# Fitting a minibinder to an Aeromonas secretion chaperone

A binder must strip water from its target and repay the cost. On this type III secretion system chaperone from Aeromonas, the site mixes greasy side chains, a strand's polar backbone and scattered charges, each needing a different kind of partner. Our 65-residue minibinder approaches it with a helix and a small sheet. All structures and changes in binding here are computed, not measured.

Target sequence: MDLNSRLTRLASQLDANQLNQLSADEWLLLTEDELALQLTRTGTSTSTSTSTSTSTSMVLACCPDDLELDTRWMPLLLSYNGLLTTTGGVVMGLTSNQRLLMQLPVTIADDEALASVTHNFLQLVREWQQRLMQPCQTATPARHSMTMISAIKG

Starting binder: IHFAPDMTDLAKKLLLKFEKAFEEEYGGDPDVSFGYKYDAKRDILTVMEIYKDGTVNSLNIYLNN

In silico complex, binder last:
């Protein structure tokens, strides 16, 4: 099954309003609750040599909202990314307008896993959408957490 | 702070903003320092917390989309 067919099935499974291909390697999926999920192809495995078995690497990306993030969130985001350096988890970043950008690298070899991973990713995006609406000071400086993480490693 | 070659005005502005935020949060802590990388080809600014034990936590800022 080709990538466009897999992504069309994914969009149907997510009950998405739209799936648009933006370029050869980029798609935009618009959810019913107005999240813009960007899917970017980053690689295709050597399994293309079998013509029927393809392993495709992609990055799922979504901003939980369009608000400029207060810089007091920076210690939490840096800590979050540090905890995930040992696993293929969600990576926090920022756009040029300082919006939170959540990204998840995935490998598409199993259609059931793709749907499950994407659903779970969007749930996490929605959780962060709610968290970012909380009053300031929820971005607690993670000084003790960072010290604990360093002590555990060291 | 020393800017990398070919940094845009936006990249410089954001780098200074995040360095200042780092100093306000962690100023005076000898165990952690601020670093950065700039990828001019992709227009990505990476800010980093660098710990004494060599641990590096990083955050990418995507400047050109």

Swaps are always in the binder, and every residue numbered above 65 belongs to the target.

## Round 1: Lys17Asn, Glu25Asp and Leu59Lys

Lys17 forms a salt bridge with target Glu68, Glu25 rests on Pro75, and Leu59 nestles among Leu77, Leu78, Met92, Gly93 and Leu94. When these swaps enter the starting design, predicted binding is greatly weakened. No reliable pose emerges. Putting a charge in that greasy patch and removing the salt bridge are both plausible causes.

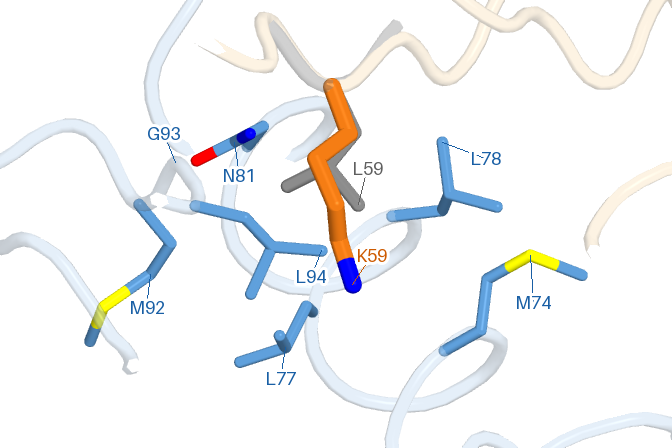
Leu59Lys laid onto the earlier pose near target Leu77, Leu78 and Leu94, with the old side chain gray, the new one orange and target residues blue. These views use one predicted model apiece and draw its polar contacts as dashes; the text follows the consensus of the predictions, so the two can differ.

## Round 2: Phe22Tyr, Met48Glu and Asn60Ser

Phe22 grazes target Met74, Met48 has no lasting contact, and Asn60 pairs backbone to backbone with Leu94. This trio is worth a look, because it improves predicted binding, and it becomes the best design so far. Ser60 keeps the pairing, while Tyr22 and Glu48 make no persistent contact. Binder Tyr26 gains Pro75 and Asn65 bonds to the Ser96 backbone, though Leu63 leaves Ser96. The benefit may be indirect.

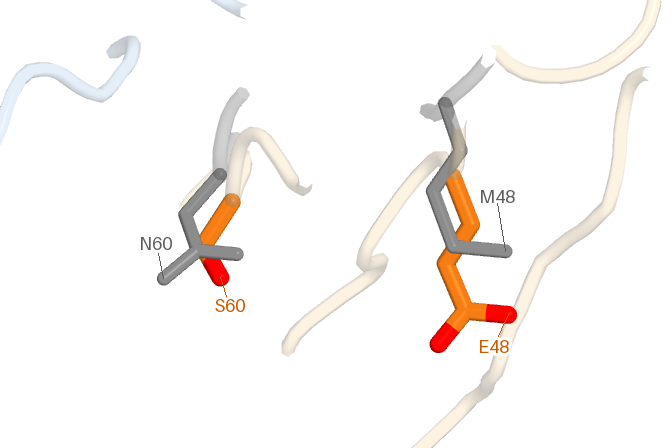
Asn60Ser and Met48Glu, with no target residue close enough to draw.

## Round 3: Ala21Leu and Ser60Ala

Ala21 sits against target Thr71, and Ser60 pairs with Leu94. Applied to the best design so far, these swaps strongly disfavor predicted binding. Both contacts survive, but binder Phe18 loses Thr71, and the new Tyr26 and Asn65 contacts vanish. Leucine may wedge the helix away, although losing the serine hydroxyl could also matter.

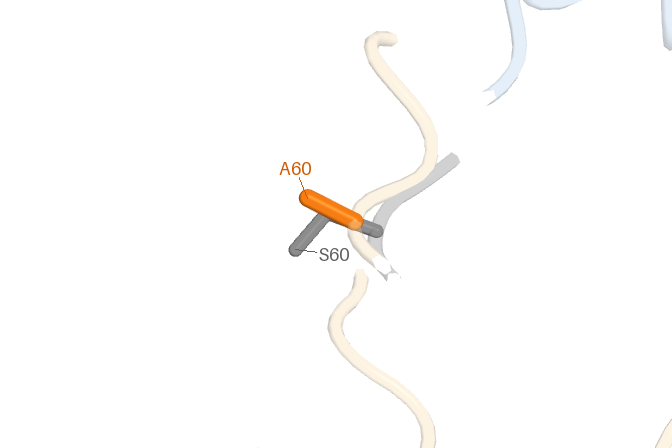
Ser60Ala, with no target residue near enough to show.

## Round 4: Glu25Asp and Glu49Val

Glu25 touches target Pro75, and Glu49 lies against Leu78. When both swaps are introduced, predicted binding improves, and they are carried forward. Each position keeps its partner. Binder Asp53 gains a salt bridge with Arg143, Phe18 reaches Gln98 and Leu63 regains Ser96, while Leu59 loses Met92 and Asn65 its backbone bond. Valine probably suits a leucine neighbor better than a carboxylate does, but neither swap is tested alone.

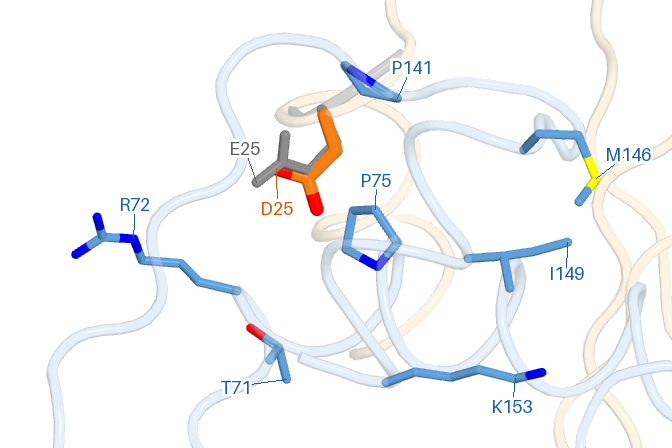
Glu25Asp near target Thr71, Arg72 and Pro75.

## Round 5: Ala21Ile and Asp25Trp

Ala21 and Asp25 face the target helix at Thr71 and Pro75. The pair deserves a look, because it severely impairs predicted binding. The model finds no dependable pose. A larger residue at 21 has again accompanied a steep loss, suggesting little room there, though tryptophan may contribute.

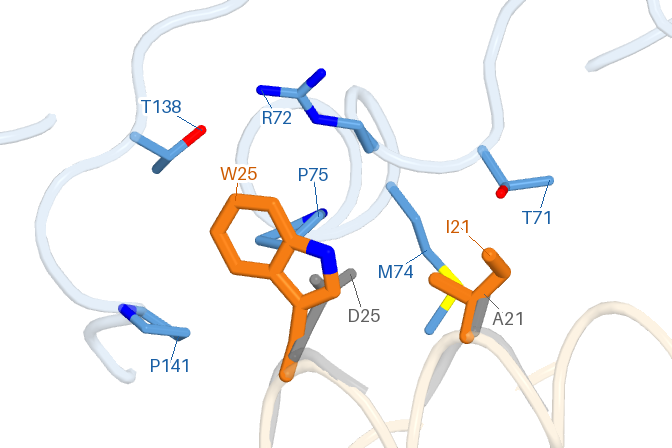
Asp25Trp and Ala21Ile laid onto the earlier pose, near target Thr71, Met74 and Pro75.

## Round 6: Lys17Val and Leu63Lys

Besides bridging to target Glu68, Lys17 touches Thr71 and hydrogen-bonds to Gln98. Leu63 rests on Ser96. Applied together, the swaps disfavor predicted binding. The binder shifts: Val17 meets Pro75, Lys63 only brushes Ser96, and Leu10 takes up Leu94, Ser96 and Gln98 as Phe18 loses Thr71, Leu94 and Gln98. The salt bridge may help hold the helix in register.

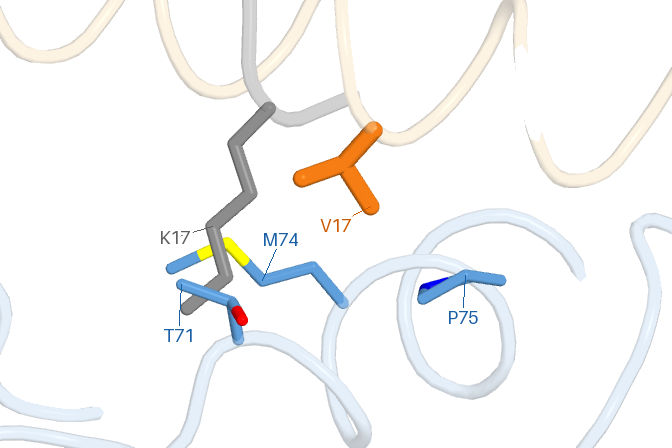
Lys17Val with the old binder laid onto the new pose, near target Thr71, Met74 and Pro75.

## Round 7: Leu14Ser, Val49Tyr and Asp53Trp

Leu14 contacts target Gln98, Val49 contacts Leu78, and Asp53 pairs with Arg143. When these swaps go in, predicted binding is weakened. Ser14 loses touch, Tyr49 keeps Leu78, and Trp53 merely skims Gly154. Binder Leu59 gains Met74 and Met92, but Tyr26 leaves Pro75 and Pro141, and Lys17 parts from Glu68. The lost salt bridges may outweigh the added packing.

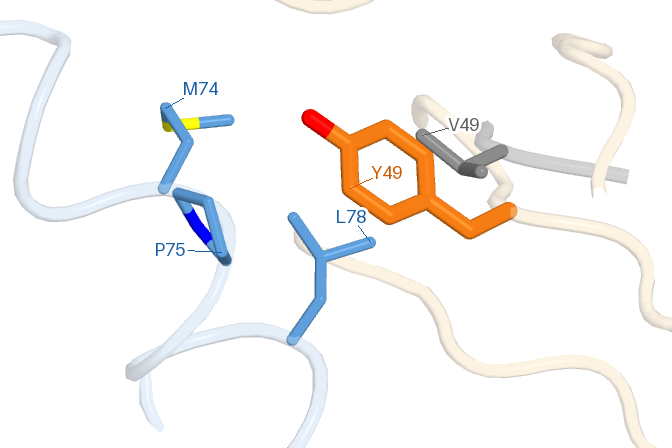
Val49Tyr beside target Met74, Pro75 and Leu78.

## Round 8: Tyr51Phe and Leu59Phe

Tyr51 hydrogen-bonds to the backbone of target Ala142 and leans on Arg143, while Leu59 fills the patch between Leu78 and Leu94. This pair merits a look, because it sharply impairs predicted binding. No trustworthy pose results. Phenylalanine lacks the hydroxyl that probably makes the bond at 51, and may be too broad at 59.

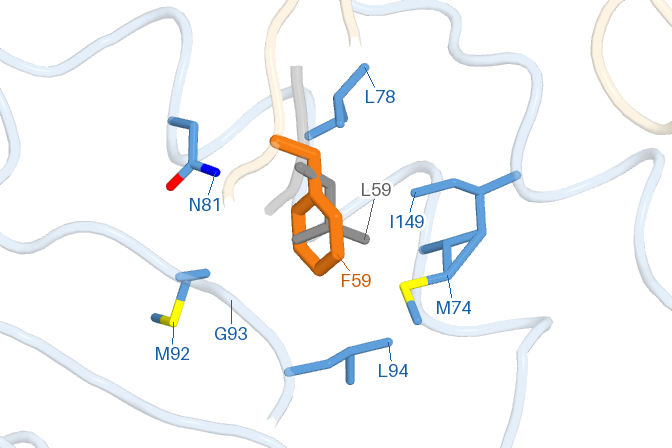
Leu59Phe among target Met74, Leu78, Met92 and Leu94.

## Round 9: Tyr51Phe and Asn57Gln

Tyr51 holds target Ala142 and Arg143, and Asn57 lies against Leu78. Applied to the best design so far, these swaps heavily disfavor predicted binding. The pose is again uncertain. Tyr51Phe is common to this round and the previous one, which points toward the hydroxyl without clearing either companion swap.

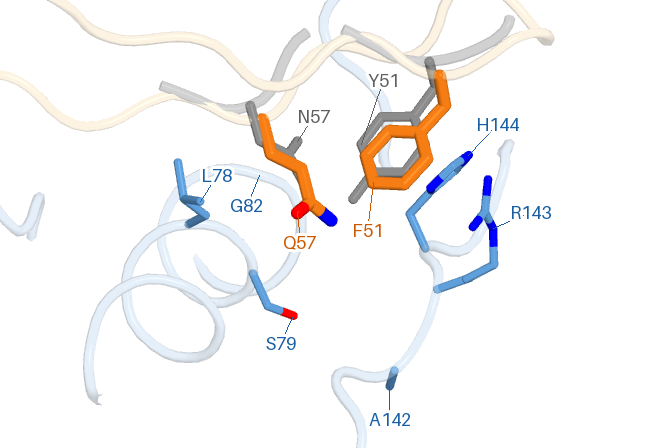
Asn57Gln and Tyr51Phe near target Leu78, Ala142 and Arg143.

## Round 10: Lys17Tyr and Asp25Thr

Lys17 engages target Glu68, Thr71 and Gln98, and Asp25 touches Pro75. When the two are replaced, predicted binding is much weaker. Tyr17 still meets Thr71 and Gln98, and Thr25 keeps Pro75, but binder Phe18 loses Thr71 and Gln98, and Tyr26 loses Pro141. Packing at 17 seems a poor substitute for a positive charge.

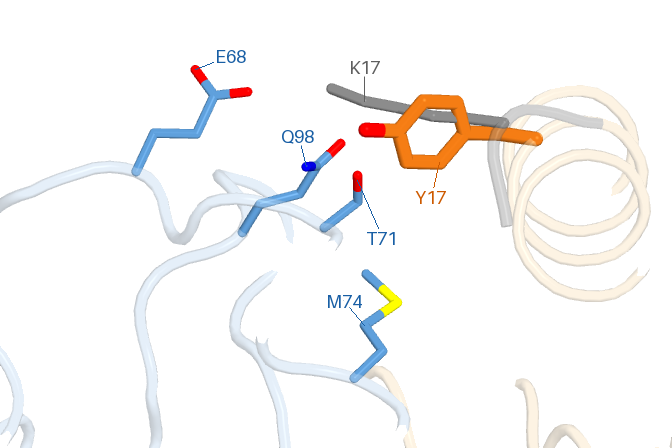
Lys17Tyr near target Glu68, Thr71 and Gln98.

## Round 11: Lys17Ala and Ser60Asp

Lys17 supplies the bridge to target Glu68, and Ser60 the backbone bond to Leu94. These swaps are worth a look, because they greatly impair predicted binding. Ala17 has no lasting contact and binder Phe18 loses Gln98, while Asp60 preserves the backbone bond. The missing lysine is the likelier cause, though aspartate is also a poor strand former.

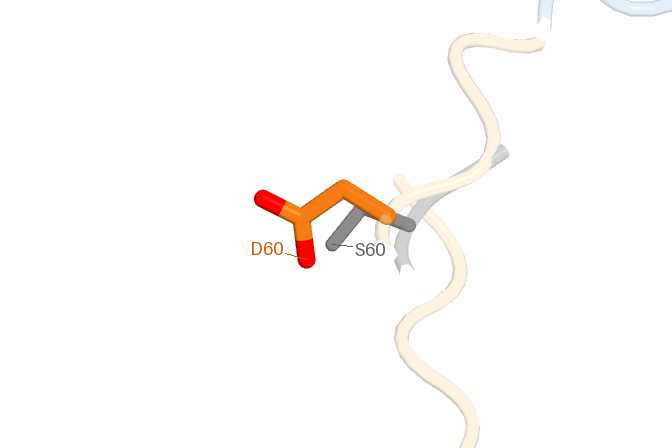
Ser60Asp, with no target residue within drawing range.

## Round 12: Phe18Tyr and Asp25Glu

Phe18 lies among target Thr71, Met74, Leu94 and Gln98, and Asp25 touches Pro75. Applied together, the swaps favor predicted binding, giving a new best design so far. Tyr18 keeps the ring's contacts and hydrogen-bonds to Gln98, which binder Lys17 releases. The restored Glu25 reaches Arg72 as well as Pro75, and Tyr26 gains Met74. A polar-tipped ring and a longer acid near arginine could both help.

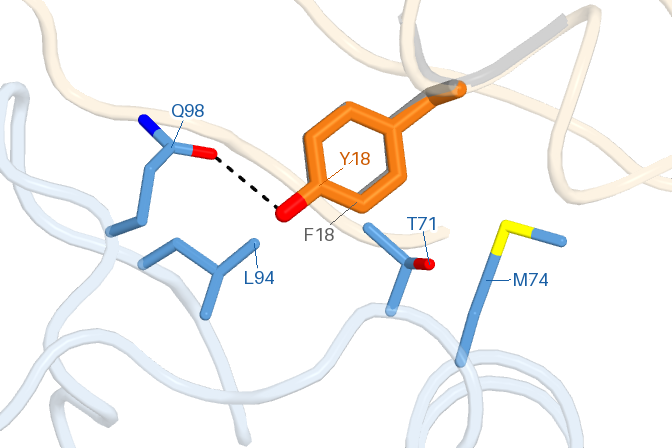
Phe18Tyr among target Thr71, Met74, Leu94 and Gln98.

## Round 13: Leu14Gln and Tyr18Arg

Leu14 now only grazes target Ser96 and Gln98, while Tyr18 sits against Met74 and Leu94 and bonds to Gln98. When these swaps are introduced, predicted binding falls steeply. The model settles on no credible pose. Arginine probably pays heavily for bringing charge into the ring's greasy seat.

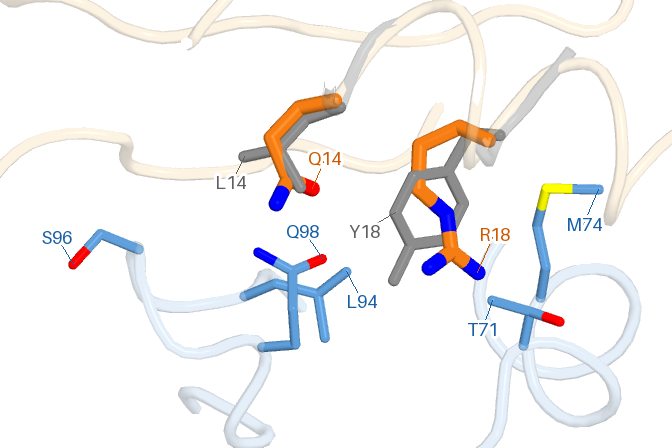
Tyr18Arg and Leu14Gln laid onto the earlier pose, near target Met74, Leu94 and Gln98.

## Round 14: Tyr18Gln and Thr55Ser

Tyr18 spans target Thr71, Met74, Leu94 and Gln98, and Thr55 rests on Arg143. The pair deserves a look, because it badly impairs predicted binding. The pose moves, leaving Gln18 in faint contact and Ser55 just brushing His144, while binder Ala21 and Tyr26 lose Met74. Glutamine can hydrogen-bond, but seems unable to replace the ring's surface.

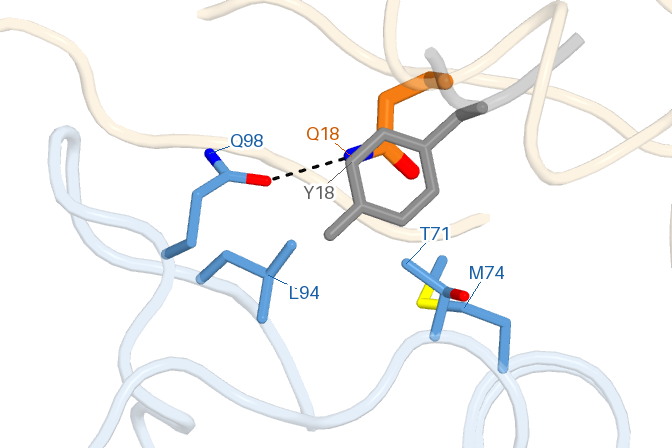
Tyr18Gln near target Thr71, Met74, Leu94 and Gln98.

## Round 15: Tyr18Gln, Tyr51Asn and Leu59Tyr

Tyr18 and Leu59 both touch target Leu94, and Tyr51 holds Ala142 and Arg143. Applied to the best design so far, the trio strongly disfavors predicted binding. No convincing pose appears. Each position has featured in earlier losses, so the blame cannot be divided.

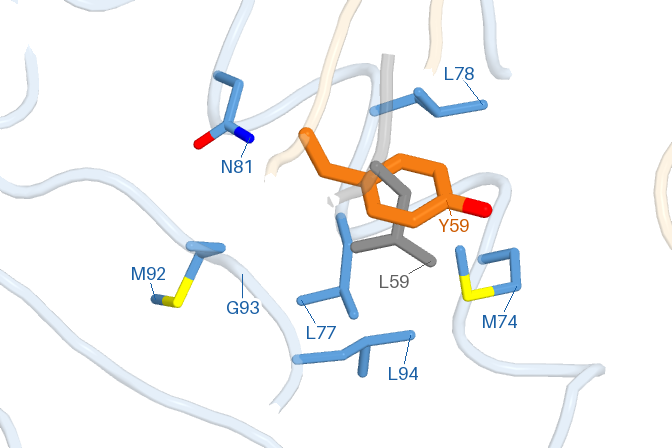
Leu59Tyr among target Leu77, Leu78, Met92 and Leu94.

## Round 16: Leu14Phe, Tyr18His and Glu25Asp

Leu14 skims target Ser96 and Gln98, Tyr18 occupies its seat by Met74, and Glu25 touches Arg72 and Pro75. When all three change, predicted binding is weakened. Phe14 makes fuller contact, but His18 keeps only Met74 and Asp25 only Pro75. Binder Ala21 and Tyr26 lose Met74, and Tyr26 also loses Leu78. Histidine may be too small and polar for this seat.

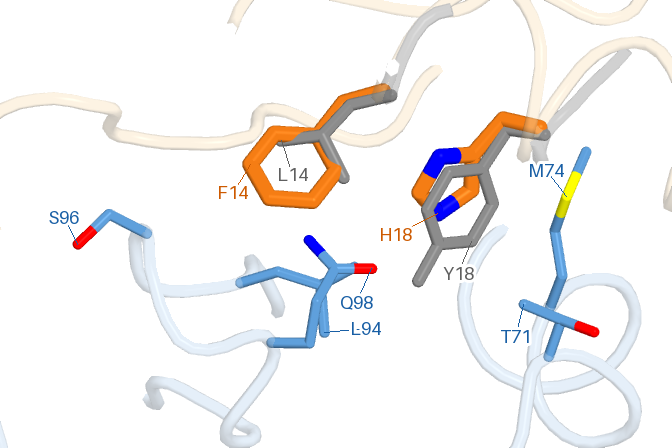
Tyr18His and Leu14Phe near target Met74, Leu94, Ser96 and Gln98.

## Round 17: Glu25Tyr and Lys52Ser

Glu25 lies against target Arg72 and Pro75, while Lys52 has no regular partner. This pair is worth a look, because it hardly moves predicted binding, and it is not carried forward. Tyr25 keeps both contacts and adds Thr71, Ser52 stays clear, and binder Lys17 regains its bond to Gln98. Position 25 apparently needs no charge and has room for a ring.

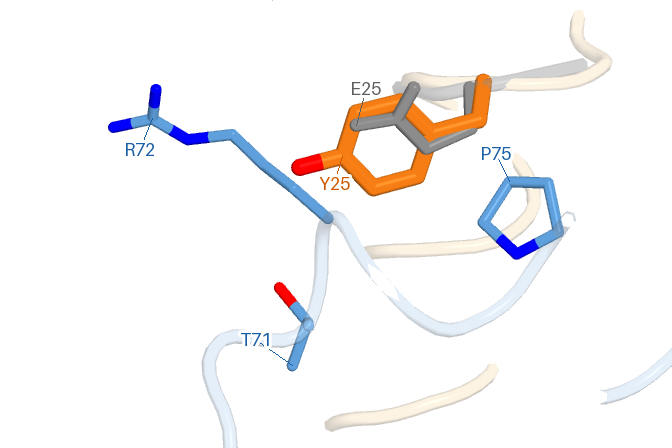
Glu25Tyr beside target Thr71, Arg72 and Pro75.

## The best design

The round 12 design is the best overall, with a confidently modelled interface and much better predicted binding than the start. It carries Phe18Tyr, Phe22Tyr, Met48Glu, Glu49Val and Asn60Ser.

Final binder: IHFAPDMTDLAKKLLLKYEKAYEEEYGGDPDVSFGYKYDAKRDILTVEVIYKDGTVNSLSIYLNN

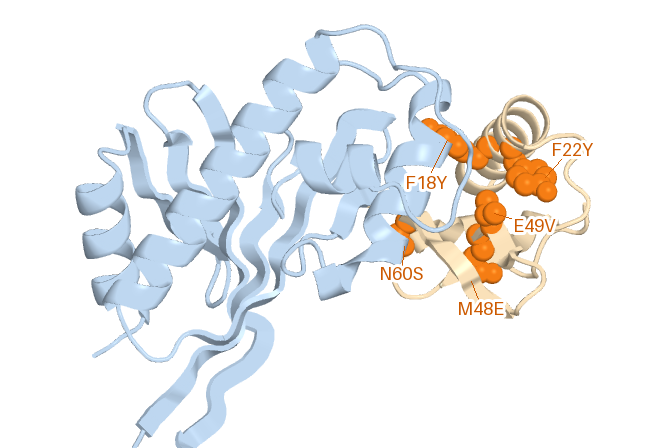
The whole final complex, with the target pale blue, the binder pale orange and side chains that differ from the start as orange spheres.

## What this target wants

Because swaps always came in groups, these preferences are inferences. On the binder's helix, the predictions favor lysine at 17 for target Glu68, tyrosine at 18 to cover Met74 and Leu94 and bond to Gln98, and a small alanine at 21. Tyr26 adds packing around Pro75, while position 25 accepts glutamate, aspartate or tyrosine.

On the binder's sheet, they favor leucine at 59 and valine at 49 against target Leu78, with Ser60 and Tyr62 pairing to the target's backbone at Leu94 and Ser96. Nearby, Tyr51 bonds to Ala142 and Asp53 balances Arg143.

The predictions argue against removing either salt bridge or the Tyr51 hydroxyl, enlarging Ala21, trading the six-membered ring at 18 for a more polar side chain, or putting a charge or ring at 59.